# An antibody Fv against a helix-turn-helix protein, change by change

An arginine juts from a helix of the target, a helix-turn-helix domain-containing protein, and meets both chains of the starting antibody Fv. The site around it includes more arginines, a hydrophobic patch and a loop bearing a methionine. Every structure and effect on binding described here comes from computation, not experiment.

Target sequence: MVANMTPTETPAPPTEGTVTEASNAFDIPKRSLHRAIERGMIPARKIGPLFVVDMEAARLYGEVFKARRALDAYTGRAGGDE

Starting design: VH: QVQLVQSGAEVKKPGASVKVSCKASGYTFTHFYINWMRQAPGQGLEWMGWINPQNGETTYADKFQGRVTFTLDTSISTAYMELSRLRSDDTAVYYCARPDMAVLGALPYWGQGTLVTVSS VL: DVVMTQSPLSLPVTLGQPASISCRSSQSLVDSDGFRLLHWYLQKPGQSPQLLIYLGSRRASGVPDRFSGSGSGTDFTLKISRVEAEDVGVYYCMQDYQNPETFGQGTKLEIK

Predicted complex (target, then binder):
Amino acid sequence: MVANMTPTETPAPPTEGTVTEASNAFDIPKRSLHRAIERGMIPARKIGPLFVVDMEAARLYGEVFKARRALDAYTGRAGGDE
Amino acid sequence: QVQLVQSGAEVKKPGASVKVSCKASGYTFTHFYINWMRQAPGQGLEWMGWINPQNGETTYADKFQGRVTFTLDTSISTAYMELSRLRSDDTAVYYCARPDMAVLGALPYWGQGTLVTVSS
Amino acid sequence: DVVMTQSPLSLPVTLGQPASISCRSSQSLVDSDGFRLLHWYLQKPGQSPQLLIYLGSRRASGVPDRFSGSGSGTDFTLKISRVEAEDVGVYYCMQDYQNPETFGQGTKLEIK
């Protein structure tokens, strides 16, 4: 059986997504994204009960969030204490 | 370079209103909330609330609910804070400030402050 | 509301000597990810507040390493290893664990 891996054009990633979509895409806890939205760190708008976020902003926030946590884990201290 | 430039000092009588502006530059205005704080003589800093410049949604601290209004003019990247029915204990320096991702929500960017003096 | 209590409120220090400022919160400021949602600001005379320390212990960009923050839960400390003339001003701790964001009363640092 020959696998047909044609290089079809993939749809452009959405510029917006739900908190669940961003959480899954970037491996960020939903509560952390909700806090980021609540405190105005990333662009978002409310559609009914749901938040829709700018996916590039969520990605960048996720990189900072994970880097800060990784540093804490490397030093063996939660919250980055000496 | 991110800048928040506020309007000049104001002197008001009790019962009047004041409107302070905060003009943002060096970033996309709709990407971050604008926070408002004040600092009265003999008191520390107080958080008054914030506004989402993407959609105009506001949150007011309970102490100011009913007297403060935050508004925007996104065409000139400017946020406004209006405080009504002024009292002498509203004499303070008023600040706008913006959070940042790099500091996970702390406030690294502040306006220069606007002194509002309320006196008879 | 989270009450933030600083001590001392007035801190005269000899140039070159260490300084220590305490901040206590009425509830834990540690979130479910282990971050301490406590920040320190310096307001120099005639200036706006500037961020010194975020998340309890992380120095903001451009802040000298003589500034350090420590603590967790409800008890936090800002230390200056060697006070310089430029360190004069009022120091505030601030929490953004929950609304309303609240500040300590401030600690005025002065050179003797």

HC and LC mark the antibody's heavy and light chains, each numbered sequentially rather than by an antibody convention. Each variant is built on the best design so far and compared with it.

## 1. LC Leu37→Ile and LC Arg58→Lys

Combining LC Leu37→Ile with LC Arg58→Lys is predicted to weaken binding sharply. In the starting design, LC Leu37 rests against target Arg35, while LC Arg58 lies along target Arg68 and forms a salt bridge with target Asp72. Both changes look conservative, yet the variant cannot be placed reliably on the target, and either could be responsible.

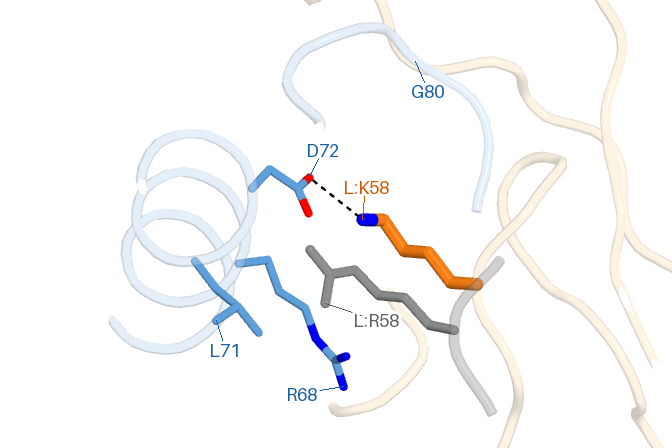
LC Arg58→Lys, with the old side chain in gray, the new one in orange, and target Arg68, Leu71 and Asp72 in blue. Here and below, any dashes link polar atoms that lie close in one sampled model; a bond that most other predictions lack is treated as absent in the text.

## 2. HC Phe32→Trp

HC Phe32→Trp ranks far lower. The phenylalanine sits against target Met41, the loop methionine, whereas tryptophan yields no dependable model of the complex. Aromatic rings generally pair well with methionine, so the particular shape of this ring may matter.

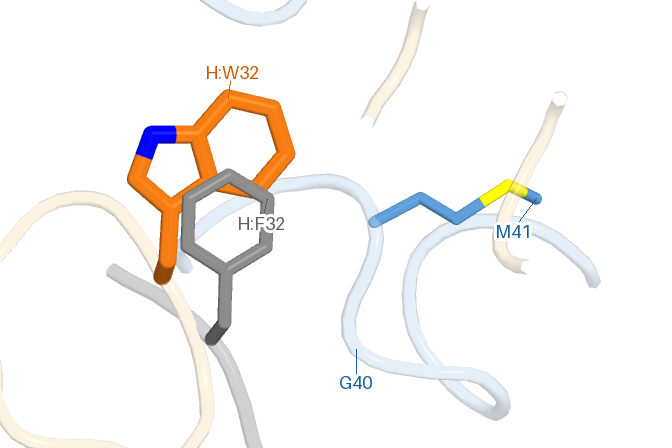
HC Phe32→Trp beside target Gly40 and Met41.

## 3. HC Asp100→Arg and LC Phe35→Leu

With HC Asp100→Arg and LC Phe35→Leu, the modelled interface deteriorates badly. HC Asp100 only grazes target Met41, but LC Phe35 spreads across target Phe65, Arg68 and Arg69. The new contacts are uncertain. Losing the flat ring could be costly, as could adding positive charge near an arginine-rich site.

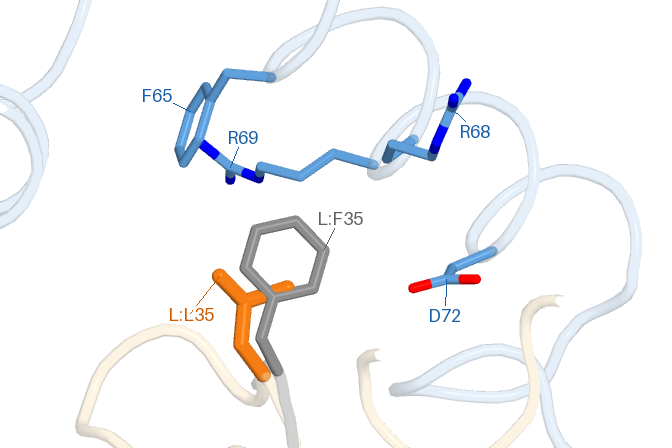
LC Phe35→Leu, overlaid on the earlier pose, with target Phe65, Arg68 and Arg69.

## 4. LC Leu37→Ile

On its own, LC Leu37→Ile is expected to hurt severely. Leucine's contact with target Arg35 gives way to a complex with no settled arrangement. Isoleucine is the same size but branches closer to the backbone, which may fit poorly here. This change could account for variant 1, leaving the effect of LC Lys58 unknown.

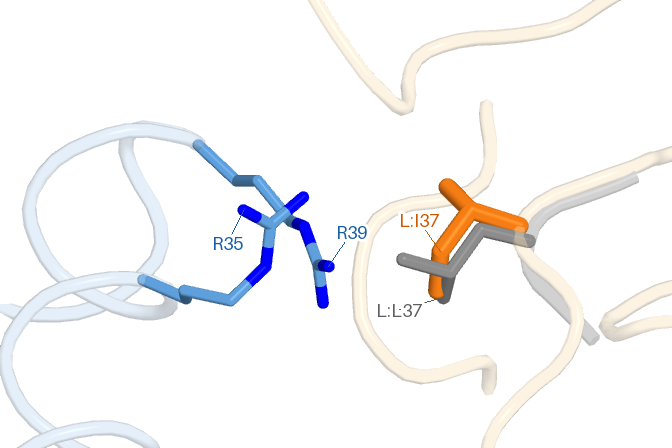
LC Leu37→Ile near target Arg35 and Arg39.

## 5. HC Phe32→Val and LC Leu37→Asp

The pairing of HC Phe32→Val and LC Leu37→Asp ranks far below the starting design. The original residues cover target Met41 and Arg35, respectively. Aspartate might seem a natural partner for arginine, but no credible complex emerges to support that idea. Both changes remove hydrophobic surface, and their effects cannot be separated.

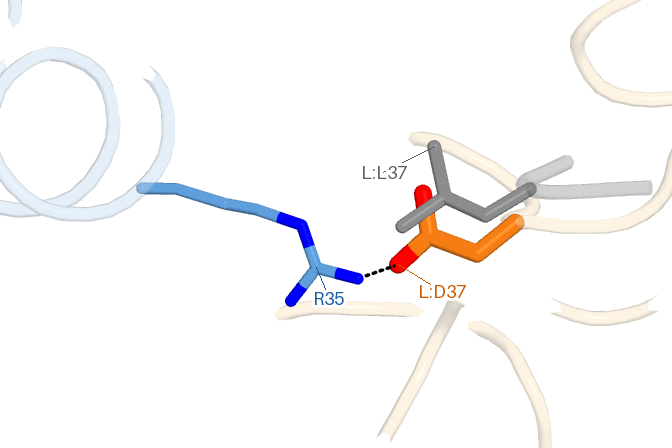
LC Leu37→Asp next to target Arg35.

## 6. HC Gly105→Ser and LC Tyr54→Phe

Predicted binding is much weaker with HC Gly105→Ser and LC Tyr54→Phe. The glycine just brushes target Met41, and the tyrosine, a framework residue, hydrogen-bonds to target Arg68. Phenylalanine lacks the hydroxyl for that bond, while serine could crowd or reshape CDR-H3. The model is too uncertain to distinguish these explanations.

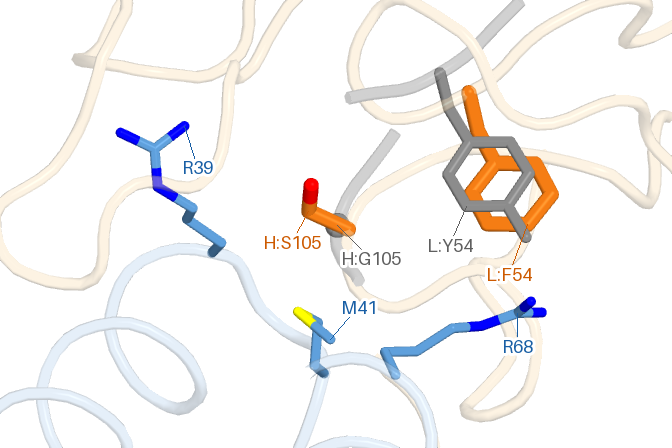
HC Gly105→Ser and LC Tyr54→Phe with target Arg39, Met41 and Arg68.

## 7. HC Leu104→Glu and LC Leu37→Tyr

Together, HC Leu104→Glu and LC Leu37→Tyr are expected to hurt greatly. HC Leu104 nestles among target Tyr61, Val64 and Arg68, and its backbone hydrogen-bonds to target Arg35, which LC Leu37 also touches. Neither replacement can be located with confidence. Glutamate may bury a charge in a largely hydrophobic patch, and tyrosine may be too bulky.

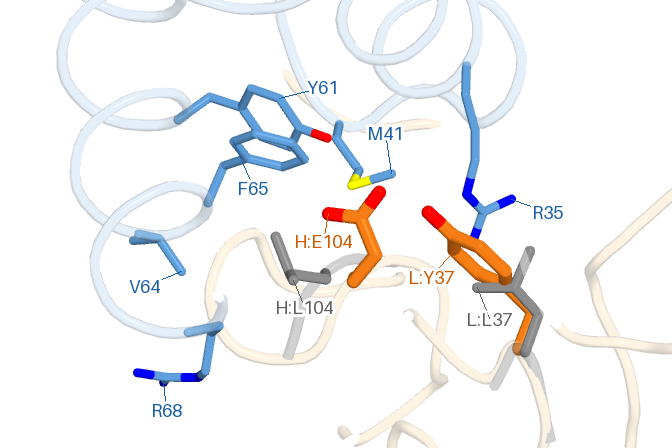
HC Leu104→Glu and LC Leu37→Tyr, overlaid on the earlier pose, with target Arg35, Tyr61, Val64 and Arg68.

## 8. HC His31→Phe and HC Tyr33→Ser

HC His31→Phe with HC Tyr33→Ser leaves the ranking about level, so neither is kept. HC Phe31 leans on target Pro43 as the histidine does. HC Ser33 gives up the tyrosine's contacts with target Glu38 and Arg39 and its hydrogen bond to the backbone of target Ile37. It still touches target Gly40 and keeps their backbone-to-backbone hydrogen bond, which may matter more than the ring, unless the phenylalanine offsets a loss.

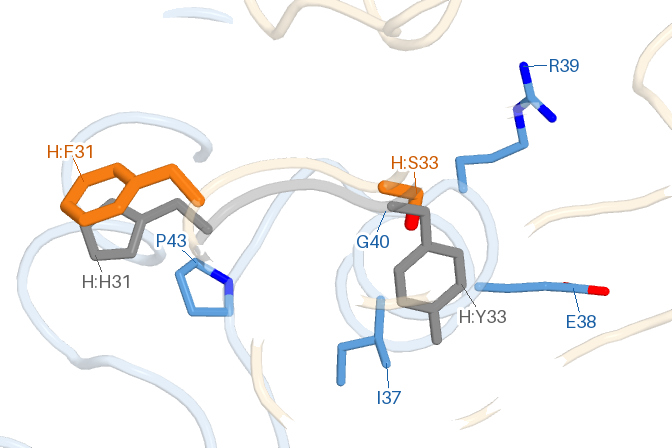
HC His31→Phe and HC Tyr33→Ser with target Ile37, Glu38, Arg39, Gly40 and Pro43.

## 9. HC Phe32→Ser

HC Phe32→Ser is predicted to weaken binding drastically. A small polar side chain replaces the ring against target Met41, and the antibody no longer finds a well-defined position. Since tryptophan also fares poorly, this spot seems to call for a hydrophobic group of phenylalanine's size.

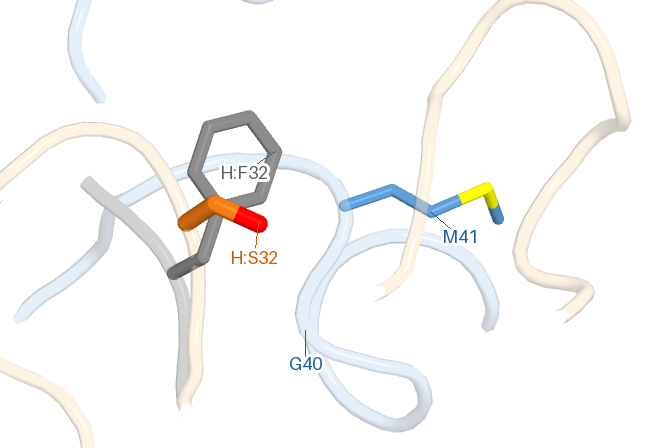
HC Phe32→Ser beside target Gly40 and Met41.

## 10. HC Asp100→Pro and LC Arg36→Lys

The variant carrying HC Asp100→Pro and LC Arg36→Lys ranks much lower. LC Arg36 hydrogen-bonds to the backbone of target Gly79 and forms a salt bridge with target Asp81, while HC Asp100 hardly reaches the target. Lysine keeps the charge with less reach, and proline could distort CDR-H3, but there is no trustworthy structure to check either idea against.

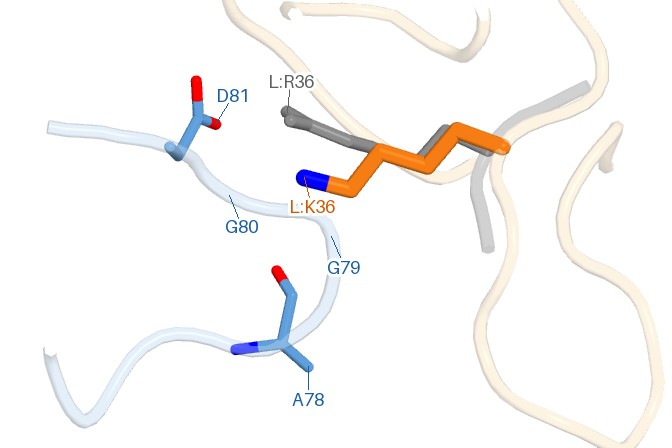
LC Arg36→Lys, overlaid on the earlier pose, with target Gly79, Gly80 and Asp81.

## 11. HC Trp50→Arg and HC Met101→Ile

Combining HC Trp50→Arg with HC Met101→Ile is predicted to strengthen binding, and both are carried forward. HC Arg50 trades tryptophan's packing against target Glu38 and Arg39 for a hydrogen bond to the backbone of that glutamate. At HC position 101, methionine touches target Ile42, Ala57, Leu60 and Tyr61, whereas isoleucine touches target Met41, Tyr61 and Val64.

Elsewhere, LC Asp96 loses its salt bridge with target Arg35. The compact, less flexible isoleucine may suit the hydrophobic patch, though the gain belongs to the pair.

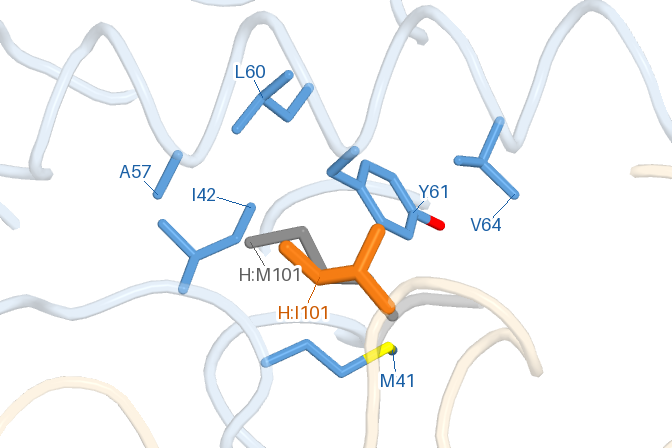
HC Met101→Ile among target Met41, Ile42, Ala57, Leu60, Tyr61 and Val64.

## 12. HC Ile101→Thr and LC Arg36→Lys

With HC Ile101→Thr and LC Arg36→Lys, the modelled interface deteriorates steeply. In the best design so far, HC Ile101 lies against target Met41, Tyr61 and Val64, and LC Arg36 only skims target Gly80. A polar hydroxyl in the hydrophobic patch is a plausible cause, but the new geometry is unresolved and the lysine may contribute.

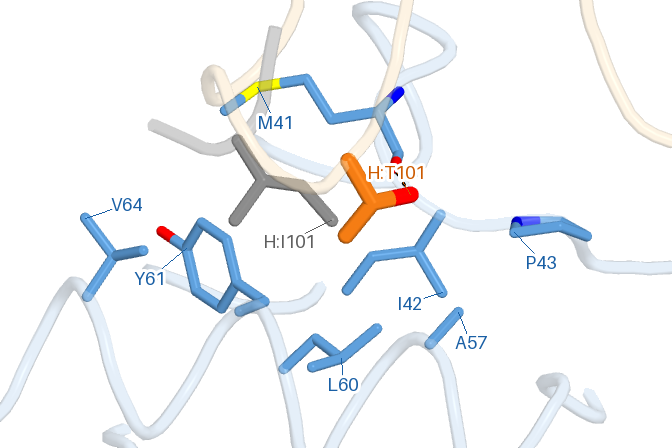
HC Ile101→Thr with target Met41, Tyr61, Val64 and their neighbors.

## 13. LC Arg58→His

LC Arg58→His ranks higher and joins the best design so far. The arginine forms a salt bridge with target Asp72 and bonds to the backbone of target Arg68, but also sits close to that residue's positive charge. Histidine preserves the packing against target Arg68 and Leu71 and hydrogen-bonds to target Asp72. Being mostly neutral, it probably eases the repulsion. The gain comes despite a lost hydrogen bond between the HC Ala102 backbone and target Arg68.

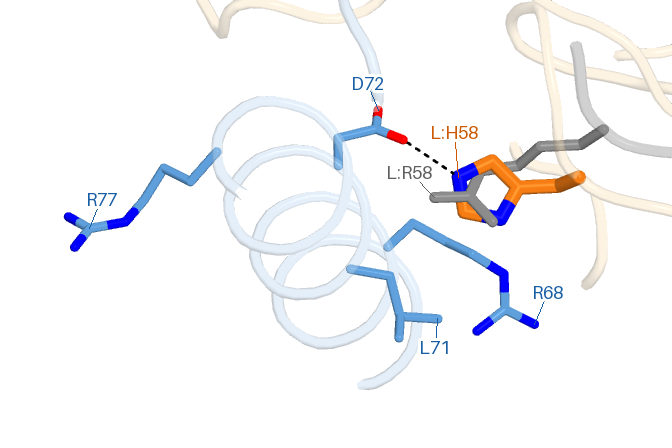
LC Arg58→His near target Arg68, Leu71 and Asp72.

## 14. HC Arg50→Trp and LC Asp31→Tyr

Together, HC Arg50→Trp and LC Asp31→Tyr are expected to help, and both are kept. The restored tryptophan again covers target Glu38 and Arg39, replacing the arginine's hydrogen bond. LC Tyr31 gives up aspartate's salt bridge with target Arg35, instead lying against that side chain and bonding to the backbone of target Arg31.

LC Asp96 regains its salt bridge with target Arg35 and adds a backbone hydrogen bond to it, while LC Asp33 gains a bond to target Ser32. This reorganized network may explain the gain, although neither change is tested alone.

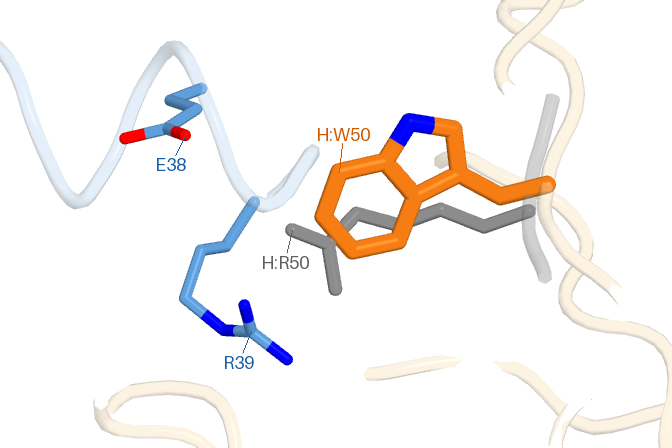
HC Arg50→Trp beside target Glu38 and Arg39.

## 15. LC Ser32→Ile and LC Asp33→Gly

Predicted binding weakens greatly with LC Ser32→Ile and LC Asp33→Gly. LC Ser32 now scarcely meets target Arg31, but LC Asp33 hydrogen-bonds to target Ser32, touches target Phe65 and bonds through its backbone to target Arg69. The variant's placement is unclear. Glycine removes the side chain and may loosen CDR-L1, though the bulkier isoleucine could also interfere.

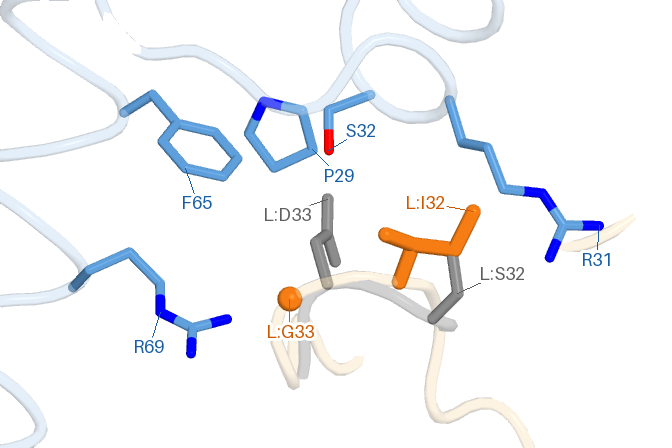
LC Ser32→Ile and LC Asp33→Gly, overlaid on the earlier pose, with target Arg31, Ser32, Phe65 and Arg69.

## 16. HC Asn55→Ser and LC Leu37→Gln

The pairing of HC Asn55→Ser and LC Leu37→Gln ranks about the same and is not adopted. Neither residue at HC position 55 makes lasting contact with the target. LC Gln37 keeps leucine's packing against target Arg35 and adds a hydrogen bond to it, as does the LC Tyr97 backbone. Those gains may be offset by packing lost between HC Trp50 and target Glu38, HC Ile101 and target Val64, and LC Glu101 and target Arg39.

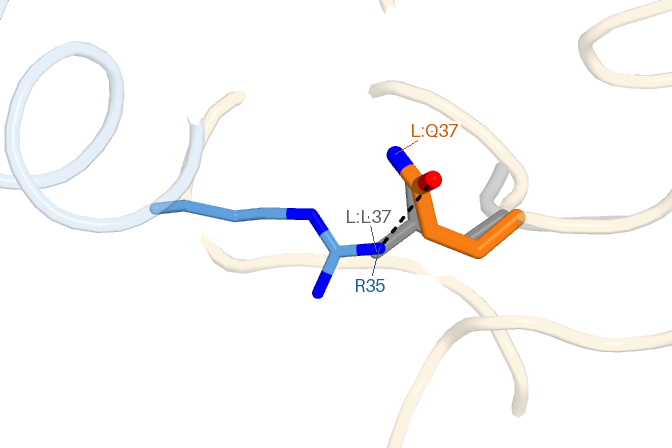
LC Leu37→Gln next to target Arg35.

## 17. LC Arg36→Tyr

LC Arg36→Tyr leaves predicted binding essentially unchanged, so arginine stays. At this stage the arginine bonds to the backbone of target Arg77 and rests on target Gly79, whereas tyrosine makes only glancing contact with that stretch. These contacts with the target's tail appear to contribute little.

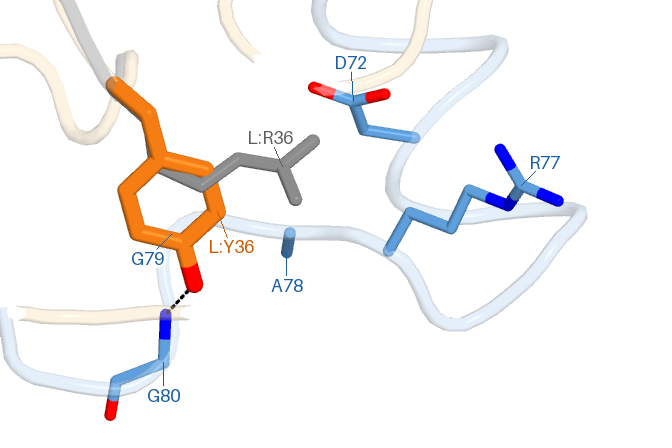
LC Arg36→Tyr with target Arg77, Ala78 and Gly79.

## 18. LC Asp96→Gly

LC Asp96→Gly is expected to hurt and is set aside. The aspartate forms a salt bridge with target Arg35, lies against target Arg39 and makes backbone hydrogen bonds to both. Glycine retains only a faint touch on target Arg39, and LC Glu101 stops packing against that residue. A new bond from the LC Tyr97 backbone to the same arginine apparently cannot make up for the missing charge and contacts.

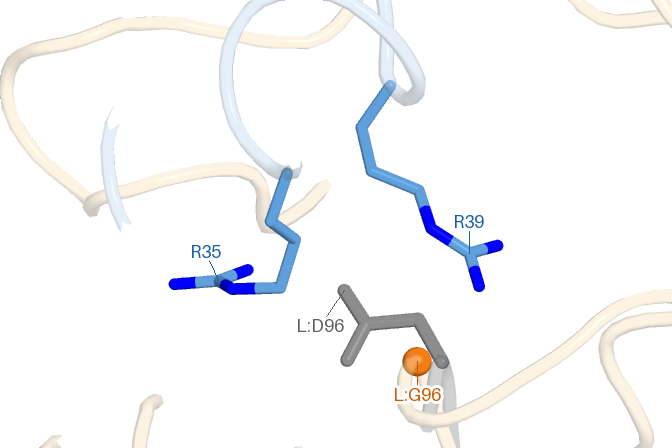
LC Asp96→Gly near target Arg35 and Arg39.

## What this target wants from a binder

The best design overall is variant 14, which ranks far above the start and has a confidently modelled interface. It carries HC Met101→Ile, LC Asp31→Tyr and LC Arg58→His, with HC Trp50 back in place.

Final design: VH: QVQLVQSGAEVKKPGASVKVSCKASGYTFTHFYINWMRQAPGQGLEWMGWINPQNGETTYADKFQGRVTFTLDTSISTAYMELSRLRSDDTAVYYCARPDIAVLGALPYWGQGTLVTVSS VL: DVVMTQSPLSLPVTLGQPASISCRSSQSLVYSDGFRLLHWYLQKPGQSPQLLIYLGSHRASGVPDRFSGSGSGTDFTLKISRVEAEDVGVYYCMQDYQNPETFGQGTKLEIK

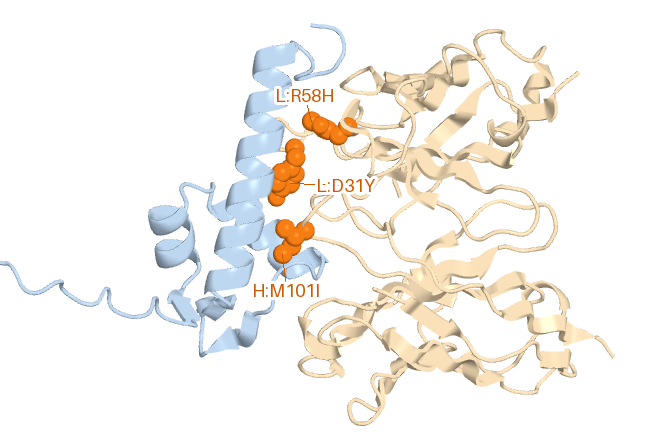
The final complex, with the target in pale blue, the binder in pale orange and side chains that differ from the start as orange spheres.

On the heavy chain, the predictions favor well-fitted hydrophobic side chains: HC Phe32 against target Met41, and HC Ile101 and HC Leu104 against target Tyr61 and Val64. HC Trp50 covers target Glu38 and Arg39, while HC position 33 holds target Gly40 through its backbone.

Around the target's arginines, they favor a mix of packing and polar partners. LC Tyr31 and LC Leu37 flank target Arg35, and the acidic LC Asp96 and LC Glu101 pair with target Arg35 and Arg39, respectively. Target Arg68 is met by the rings of LC Phe35, LC Tyr54 and LC His58, with histidine preferred over arginine at that last position. LC Asp33 adds hydrogen bonds nearby.

Single changes argue against tryptophan or serine at HC position 32, isoleucine at LC position 37 and glycine at LC position 96. Paired changes suggest, less firmly, avoiding polar side chains at HC positions 101 and 104. The predictions leave more freedom at HC positions 31, 33 and 55, and allow tyrosine at LC position 36 or glutamine at LC position 37.